Editing a nanobody against a DUF3630 family protein

The target, a DUF3630 family protein from Gammaproteobacteria, has this sequence: MNVIYKDERRENGAVKYHVNGLEDSEFFDTLVAFLVKQYNAEIIMRSDGITSRVWQLKINDEILTLEHQEDIGNCFYSNTPAGDSALMQTIASDLESRLKDVPYE

The starting nanobody has this sequence: QVQLVESGGGLVQAGGSLRLSCAASGYTSGIYIMGWYRQAPGKERELVAGIRSSGGSTYYADSVKGRFTISRDNAKNTVYLQMNSLKPEDTAVYYCAAGDLFNPSGRYWGQGTQVTVSS

Modelled complex:
Amino acid sequence: MNVIYKDERRENGAVKYHVNGLEDSEFFDTLVAFLVKQYNAEIIMRSDGITSRVWQLKINDEILTLEHQEDIGNCFYSNTPAGDSALMQTIASDLESRLKDVPYE
Amino acid sequence: QVQLVESGGGLVQAGGSLRLSCAASGYTSGIYIMGWYRQAPGKERELVAGIRSSGGSTYYADSVKGRFTISRDNAKNTVYLQMNSLKPEDTAVYYCAAGDLFNPSGRYWGQGTQVTVSS
Repeated sequence: MNVIYKDERRENGAVKYHVNGLEDSEFFDTLVAFLVKQYNAEIIMRSDGITSRVWQLKINDEILTLEHQEDIGNCFYSNTPAGDSALMQTIASDLESRLKDVPYE
Repeated sequence: QVQLVESGGGLVQAGGSLRLSCAASGYTSGIYIMGWYRQAPGKERELVAGIRSSGGSTYYADSVKGRFTISRDNAKNTVYLQMNSLKPEDTAVYYCAAGDLFNPSGRYWGQGTQVTVSS
């Protein structure tokens, strides 16, 4: 089972990349720190609600949305009109490589 | 770099209890999971228990379920392993480990603490 799960059936055409098994809000913070340090991401928007977090990060000329939902977990996706990008696929592959040996049930 | 320091090991009679502690220090912003492995002489290192950063999800090896409890201090990067109803088979060096998103090929490991259970 892959740690990064791709959800392609969104009504608006967006492709969401979900992090399987690391669903907590603290891991959201870890993902932000990772993207800032590893991908030189710039945080351009932060929205923290009661049950959700939606942040936007700029990497080069592309905007990534990082989203946390209580009872769903953490996901990220491209804000491009195509709803996916080479950058999103690269980040997903990189995370899969780094997280593949996490001890889960 | 992350440094992990274990404490709480020792000698205990069968049926007794011990509590292990592991404190993480250094650049801890990438840690997403912490846990305990153990290695008995002549055996491979095995995962004993793990806990995610938020303390919401835990894992236990079948051999310790119901006897061992992992917990985390949310104010600190410190995890605990409460070991009850200890058996001679639990005798091993116990290693703290931390999964860290900035370490792509592995985990950070502590130096280990000896747990010896006498019959």

Residues are numbered sequentially along each chain, without an antibody numbering scheme. All structures and binding effects described here are computed, and none is measured.

The target site combines helical residues, including Glu26, Phe27, Thr30, Phe34, Lys37, Leu95 and Arg98, with loops around Leu22 and Asp24 and from Leu99 to the C-terminus. In the starting binder, Tyr32 of CDR1 rests on target Leu22, Phe27, Leu99 and Val102. CDR2 reaches target residues from Gly21 to Glu26 and the chain's end, while Leu101 and Phe102 of CDR3 lie against the helices. Each trial edits the binder in the best design so far and is compared with that design.

Trial 1 makes p.Arg52Lys in CDR2, and predicted affinity is about unchanged. Lysine keeps arginine's hydrogen bond to the backbone of target Gly21 and its packing on Tyr104, but loses Leu22. Either long, positive side chain seems adequate in this setting. The starting design stays.

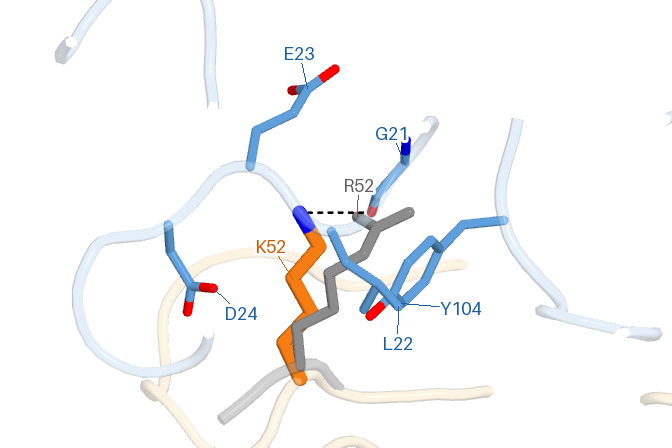
The p.Arg52Lys edit is shown near target Gly21, Leu22 and Tyr104, with the old side chain gray, the new one orange and target residues blue. Throughout, dashed lines are the polar contacts of just the one model drawn; the text follows the consensus of the predictions, so the two can differ.

Trial 2 combines p.Tyr27Glu, p.Ser53Gly and p.Phe102Leu, one in each CDR, and predicted affinity rises. Binder Glu27 packs on target Lys37 as tyrosine did and adds a salt bridge. Gly53 only grazes target Glu26, where serine packed, but framework Lys76 now forms a salt bridge with it. Binder Leu102 keeps target Phe34 and Lys37 while giving up Ala33. The new charge pairs may help, though no edit can be credited alone. All three are carried forward.

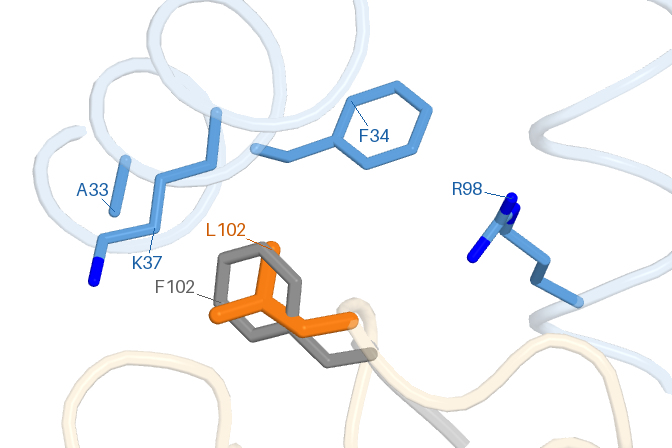
The p.Phe102Leu edit is shown with target Ala33, Phe34, Lys37 and Arg98.

Trial 3 brings p.Ile33Thr, p.Ser54Phe and p.Leu102Gln, and the design is predicted to bind better. Binder Thr33 packs on target Val102, where isoleucine had no steady contact. Binder Phe54 spreads over target Asp24, Glu26 and Phe27, and its backbone hydrogen bond moves from Glu26 to Asp24. Binder Gln102 trades packing on target Phe34 for hydrogen bonds to Gln38 and the Ala33 backbone, while its own backbone bonds to Arg98. Broader packing and better polar pairing plausibly outweigh the loss of binder Lys76's salt bridge. This becomes the best design so far.

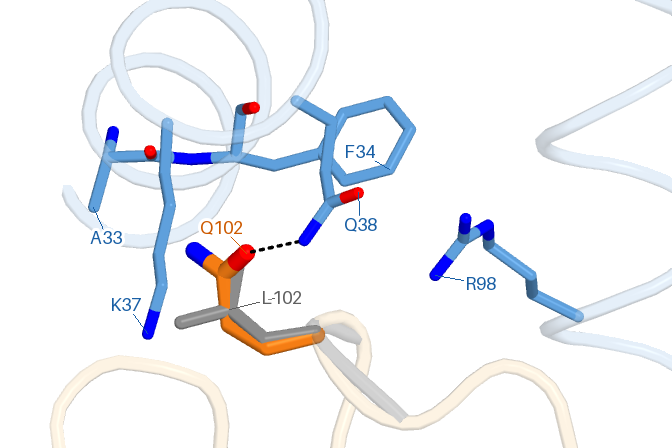
The p.Leu102Gln edit is shown with target Ala33, Phe34, Lys37, Gln38 and Arg98.

Trial 4, p.Ser29Glu in CDR1, leaves predicted affinity roughly level. Serine only brushes target Thr30 and Ala33. Glutamate also brushes Lys37 but forms no salt bridge, so its charge seems to go unused. The edit is not kept.

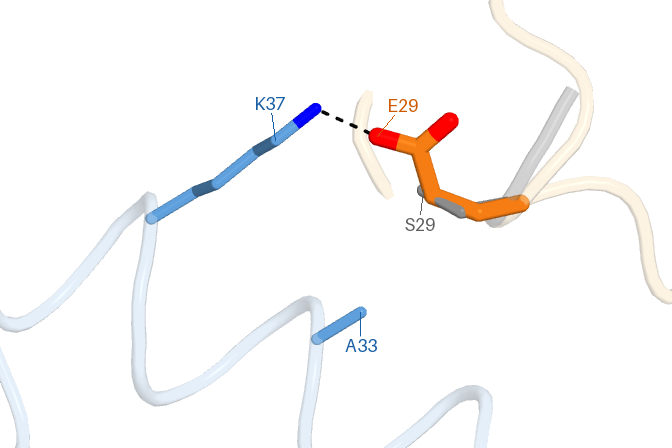
The p.Ser29Glu edit is shown near target Ala33 and Lys37.

Trial 5 tries p.Ser29Pro, and predicted affinity falls sharply. The variant cannot be placed on the target with confidence, which serine's faint contacts do not explain. Proline restricts the backbone and lacks an amide hydrogen, so it may disturb the shape of CDR1. Serine stays.

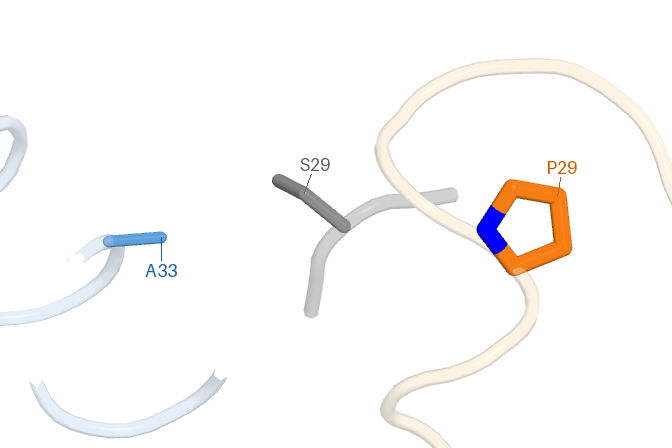
The p.Ser29Pro variant is laid onto the earlier design's pose, near target Ala33.

With p.Phe54Leu, p.Gly55Arg and p.Ser105Gly, trial 6 is predicted to bind worse. Binder Leu54 only skims target Glu26, losing the ring's packing and the backbone bond to Asp24. Binder Arg55 finds no steady partner, although glycine sat beside that acidic residue, and position 105 has none before or after. The lost ring is the likeliest cause, and the set is dropped.

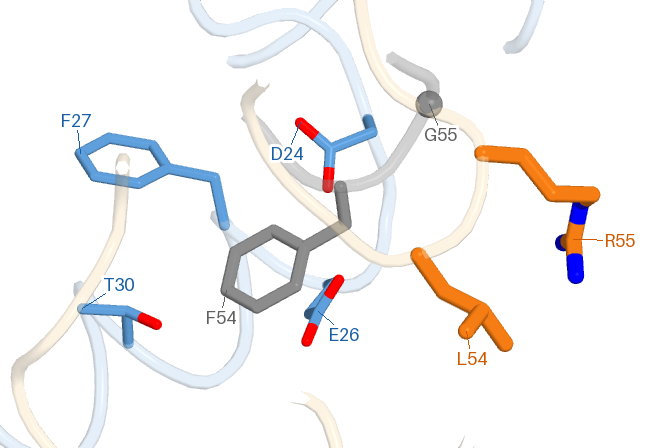
The p.Phe54Leu and p.Gly55Arg edits are shown with target Asp24, Glu26, Phe27 and Thr30.

Trial 7 makes p.Asn103Ser in CDR3, with no appreciable change in predicted affinity. Both small polar side chains make only glancing contact with target Arg98, so little seems to be at stake in the swap. Asparagine is retained.

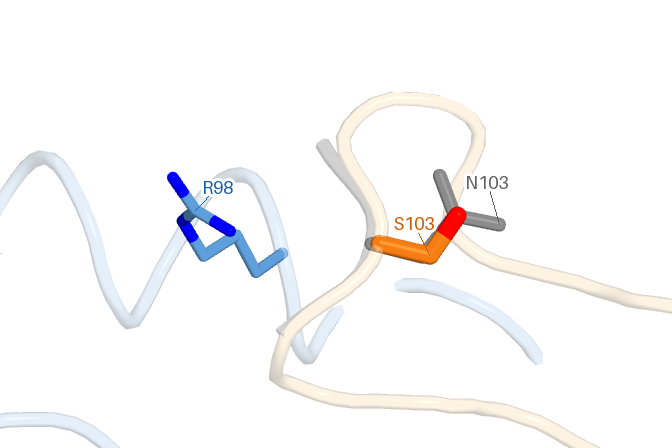
The p.Asn103Ser edit is shown beside target Arg98.

Trial 8 joins p.Phe54Lys, p.Pro104Tyr and p.Arg107Tyr, and the result is predicted to bind much worse. Binder Lys54 packs only on target Glu26 and forms no salt bridge, despite its acidic surroundings. Binder Tyr104 packs on target Ser97 and Arg98, where proline hardly reached, and Tyr107 keeps arginine's bond to the backbone of target Asp101. Losing the ring at 54, and perhaps proline's stiffening of CDR3, may outweigh the added packing. None is kept.

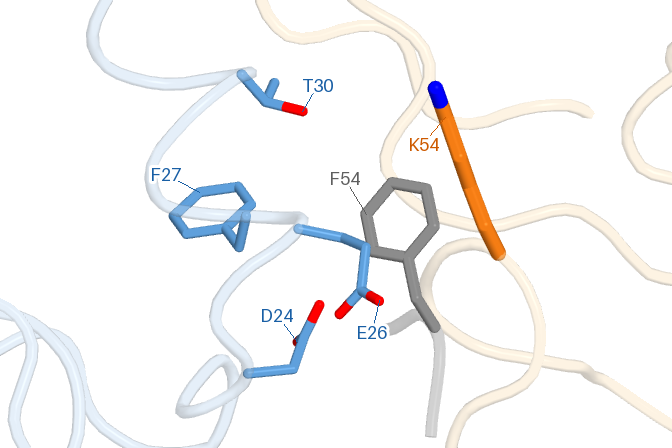
The p.Phe54Lys edit is shown with target Asp24, Glu26, Phe27 and Thr30.

Trial 9 restores starting residues through p.Thr33Ile, p.Phe54Ser and p.Gln102Phe, and predicted affinity falls. Binder Ile33 packs on target Pro103 instead of Val102, and Ser54 hydrogen-bonds to target Glu26 but covers neither Asp24 nor Phe27. Binder Phe102 packs on target Phe34 and Lys37 without glutamine's hydrogen bonds. This supports the trial 3 residues as a group, and they remain.

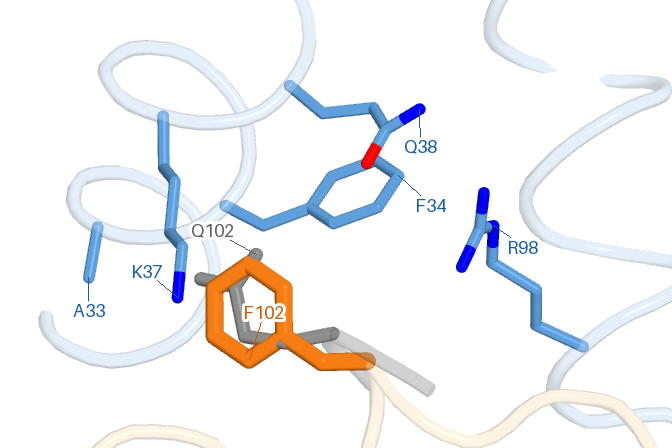
The p.Gln102Phe edit is shown with target Ala33, Phe34, Lys37, Gln38 and Arg98.

In trial 10, p.Ser29Phe, p.Leu101Ile and p.Pro104Thr bring a steep fall in predicted affinity. No reliable binding arrangement emerges. Binder Ser29 and Pro104 had only marginal contacts, whereas Leu101 nestled among target Phe27, Thr30, Phe34, Leu95, Arg98 and Leu99. Isoleucine branches closer to the backbone and may fit there less well, but altered loop shapes could also be responsible. The edits are discarded.

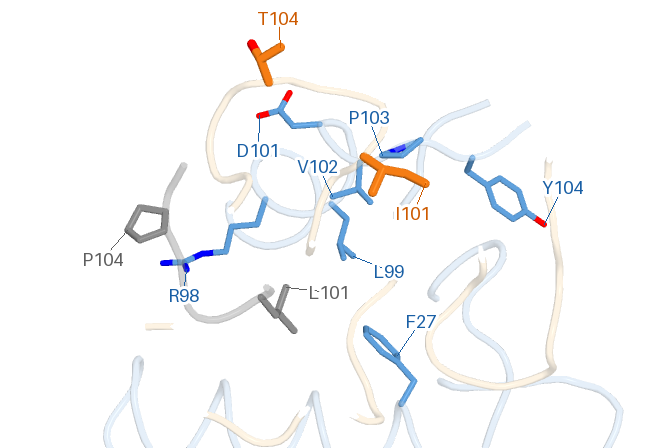
The variant with p.Leu101Ile and p.Pro104Thr is laid onto the earlier design's pose, near target Phe27, Arg98, Leu99 and Asp101 to Tyr104.

Trial 11 makes p.Gly99Phe in CDR3, and predicted affinity rises. Glycine had no steady contact, while the ring packs on target Asp101 and Val102. Binder Tyr32 and Thr33 also come to pack on target Asp101, and framework Leu47 on Val102. Binder Tyr32 loses target Val102, and Arg107 its bond to the Asp101 backbone. The ring appears to fill unused space and settle the target's C-terminal loop against the binder. This is now the best design so far.

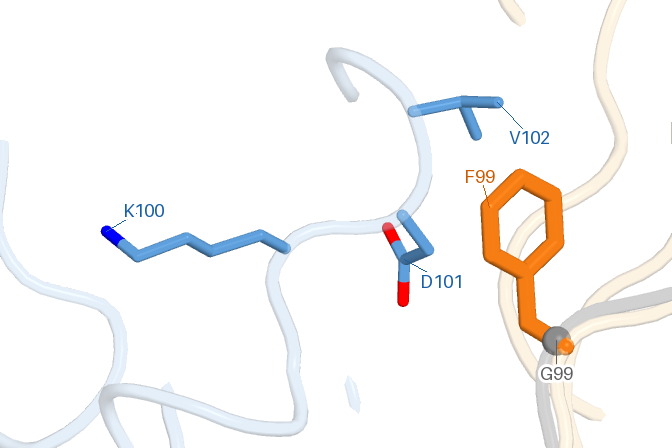
The p.Gly99Phe edit is shown with target Lys100, Asp101 and Val102.

Trial 12, with p.Tyr59Phe, p.Phe99Ala and p.Asn103Ser, is predicted to bind worse. Binder residue 59, in CDR2, shifts from target Pro103 to Tyr104, and Ser103 stays marginal. Binder Ala99 loses the ring's contacts, while Tyr32 and Thr33 let go of target Asp101. Since p.Asn103Ser was neutral earlier and adding the ring helped, its removal is the main suspect. The set is rejected.

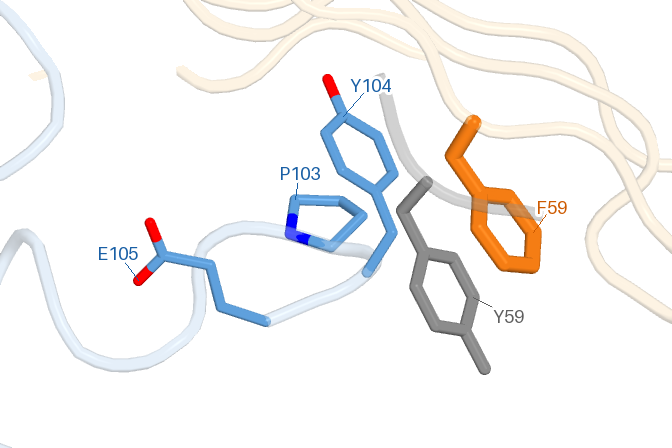
The p.Tyr59Phe edit is shown with target Pro103, Tyr104 and Glu105.

Trial 13 tests p.Phe54Val alone, and predicted affinity falls. Valine packs on target Glu26 and bonds to it through the backbone, but leaves Asp24 and Phe27 uncovered. Binder Tyr32 and Arg52 also lose hydrogen bonds. Being hydrophobic is apparently not enough here, and the ring's breadth seems to matter. Phenylalanine stays.

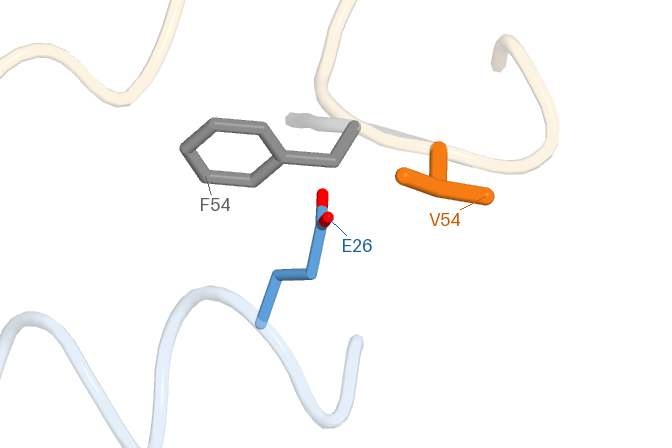
The p.Phe54Val edit is shown by target Glu26, with the old binder laid onto the new pose.

Trial 14 makes the reversal p.Glu27Tyr, which is predicted to bind worse. By now binder Glu27 has no steady contact, and tyrosine regains packing on target Lys37, so the local contacts do not explain the result. Binder Tyr32 and Thr33 lose their hold on target Asp101, suggesting an indirect effect through CDR1. Glutamate is kept.

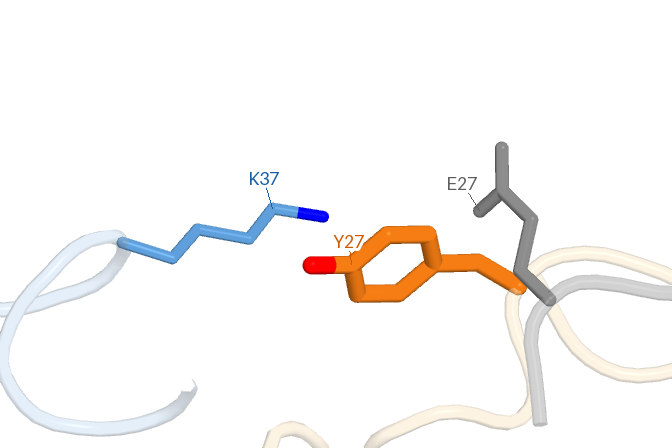
The p.Glu27Tyr edit is shown beside target Lys37.

Trial 15 tries p.Ser29Glu on the present design, and predicted affinity falls. Glutamate only grazes target Thr30, while binder Tyr32 and Thr33 again lose target Asp101, despite new packing further along that loop. The edit was neutral in trial 4, so its cost may depend on the contacts that arrived with binder Phe99. Serine stays.

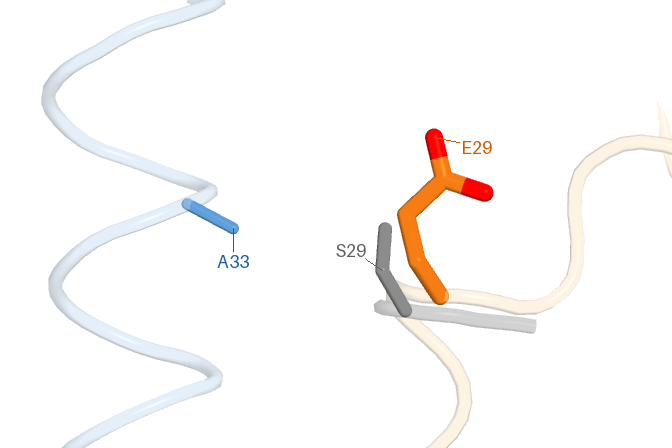
The p.Ser29Glu edit is shown near target Ala33.

Trial 16 makes p.Ile31Gln in CDR1, and the design is predicted to bind far worse. Isoleucine only brushed target Thr30, and glutamine has no steady contact. Yet the binder shifts, and its Tyr32 comes off target Leu22, Phe27 and Leu99, a loss that new hydrogen bonds elsewhere apparently cannot offset. Isoleucine may support the loop that positions Tyr32, and it is retained.

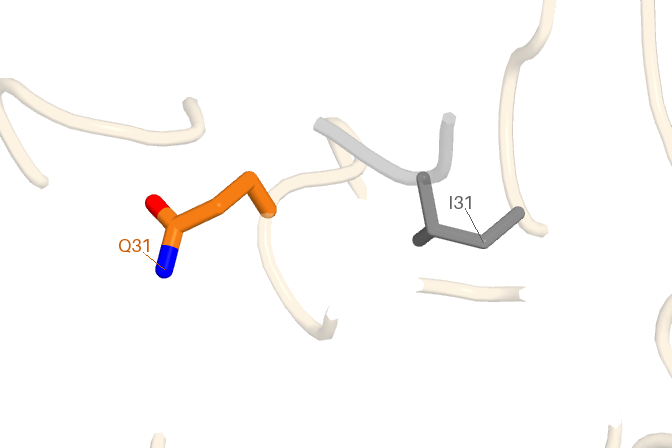
The p.Ile31Gln edit is shown with the old binder laid onto the new pose and no target residue close enough to draw.

Trial 17 combines p.Ser29Asn, p.Tyr32Glu and p.Leu101Ile, and predicted affinity falls a long way. Binder Asn29 has no steady contact. Binder Glu32 still touches target Leu22 and Phe27, but loses Leu99 and Asp101 and puts a negative charge near Asp24. Binder Ile101 keeps most of leucine's contacts, apart from packing on target Arg98. An acid in a partly hydrophobic, partly acidic spot looks the most costly change, though it is not isolated. None is adopted.

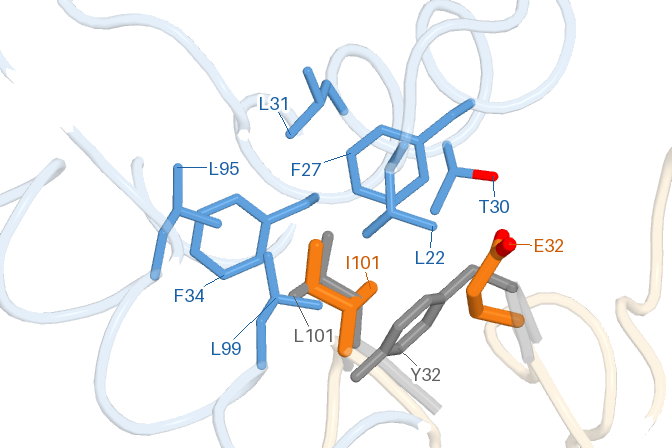
The p.Leu101Ile and p.Tyr32Glu edits are shown with target Leu22, Phe27, Thr30, Phe34, Leu95 and Leu99.

For trial 18 the edits are p.Tyr32Leu, p.Arg52Gly and p.Phe54Met, and predicted affinity drops heavily. Binder Leu32 keeps only target Phe27, and Met54 only Glu26. Binder Gly52 loses everything arginine had by this stage: a salt bridge with target Asp101, a bond to the Asn20 backbone and packing on Leu22 and Tyr104. The binder shifts, plausibly because several supports go at once. The edits are set aside.

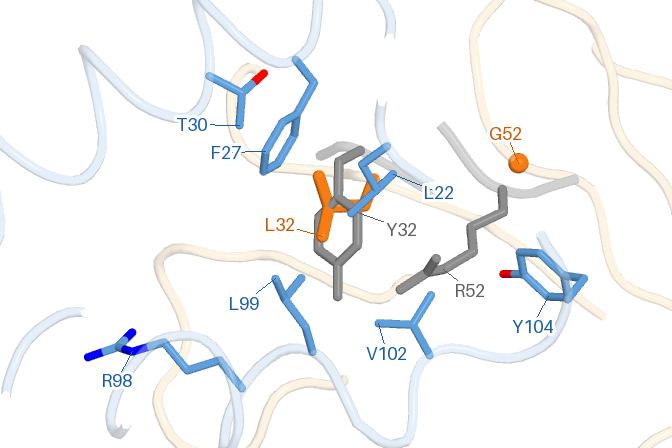
The p.Tyr32Leu and p.Arg52Gly edits are shown with target Leu22, Phe27, Leu99, Val102 and Tyr104.

Trial 19 makes p.Phe54Arg, p.Leu101Val and p.Gln102Tyr, and the variant is predicted to bind much worse. Binder Arg54, like lysine earlier, packs only on target Glu26. The shorter binder Val101 no longer reaches target Phe27, Thr30 or Leu95. Binder Tyr102 keeps the bond to the target's Ala33 backbone and gains Phe34, but loses the hydrogen bond to Gln38. Thinner packing at 54 and 101 probably contributes, and none of the edits is kept.

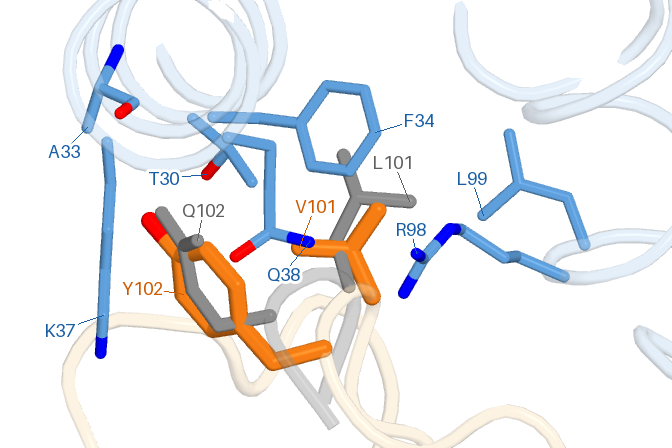
The p.Leu101Val and p.Gln102Tyr edits are shown with target Thr30, Ala33, Phe34, Lys37, Gln38 and Arg98.

The best design overall comes from trial 11 and carries p.Tyr27Glu, p.Ile33Thr, p.Ser53Gly, p.Ser54Phe, p.Gly99Phe and p.Phe102Gln. It is predicted to bind far better than the start, with a confidently modelled interface. Its sequence is: QVQLVESGGGLVQAGGSLRLSCAASGETSGIYTMGWYRQAPGKERELVAGIRGFGGSTYYADSVKGRFTISRDNAKNTVYLQMNSLKPEDTAVYYCAAFDLQNPSGRYWGQGTQVTVSS

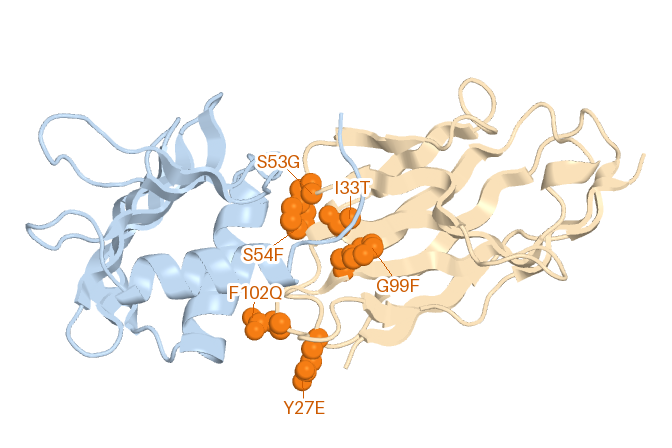
The final complex is shown with the target pale blue, the binder pale orange and the side chains that differ from the start as orange spheres.

Against this target, the predictions favor broad hydrophobic packing with well-placed polar partners. Binder position 101 is best served by leucine among target Phe27, Phe34, Leu95 and Leu99, and position 32 by tyrosine, which covers target Leu22, Phe27 and Leu99 while hydrogen-bonding to Asp101. Binder Phe54 spans target Asp24, Glu26 and Phe27, and binder Phe99 covers target Asp101 and Val102. These two rings have support from single edits, whereas the case for Leu101 and Tyr32 rests on contacts and combined edits.

Around them, the favored binder has Arg52 and Thr33 pairing with target Asp101, Gln102 bonding to target Gln38 and the Ala33 backbone, and Leu47 and Tyr59 packing on target Pro103. The predictions also favor keeping binder Glu27, Ser29 and Ile31, although they make little direct contact. They argue against smaller or positively charged replacements at binder position 54, an acid at 32, isoleucine or valine at 101, proline at 29 and glutamine at 31.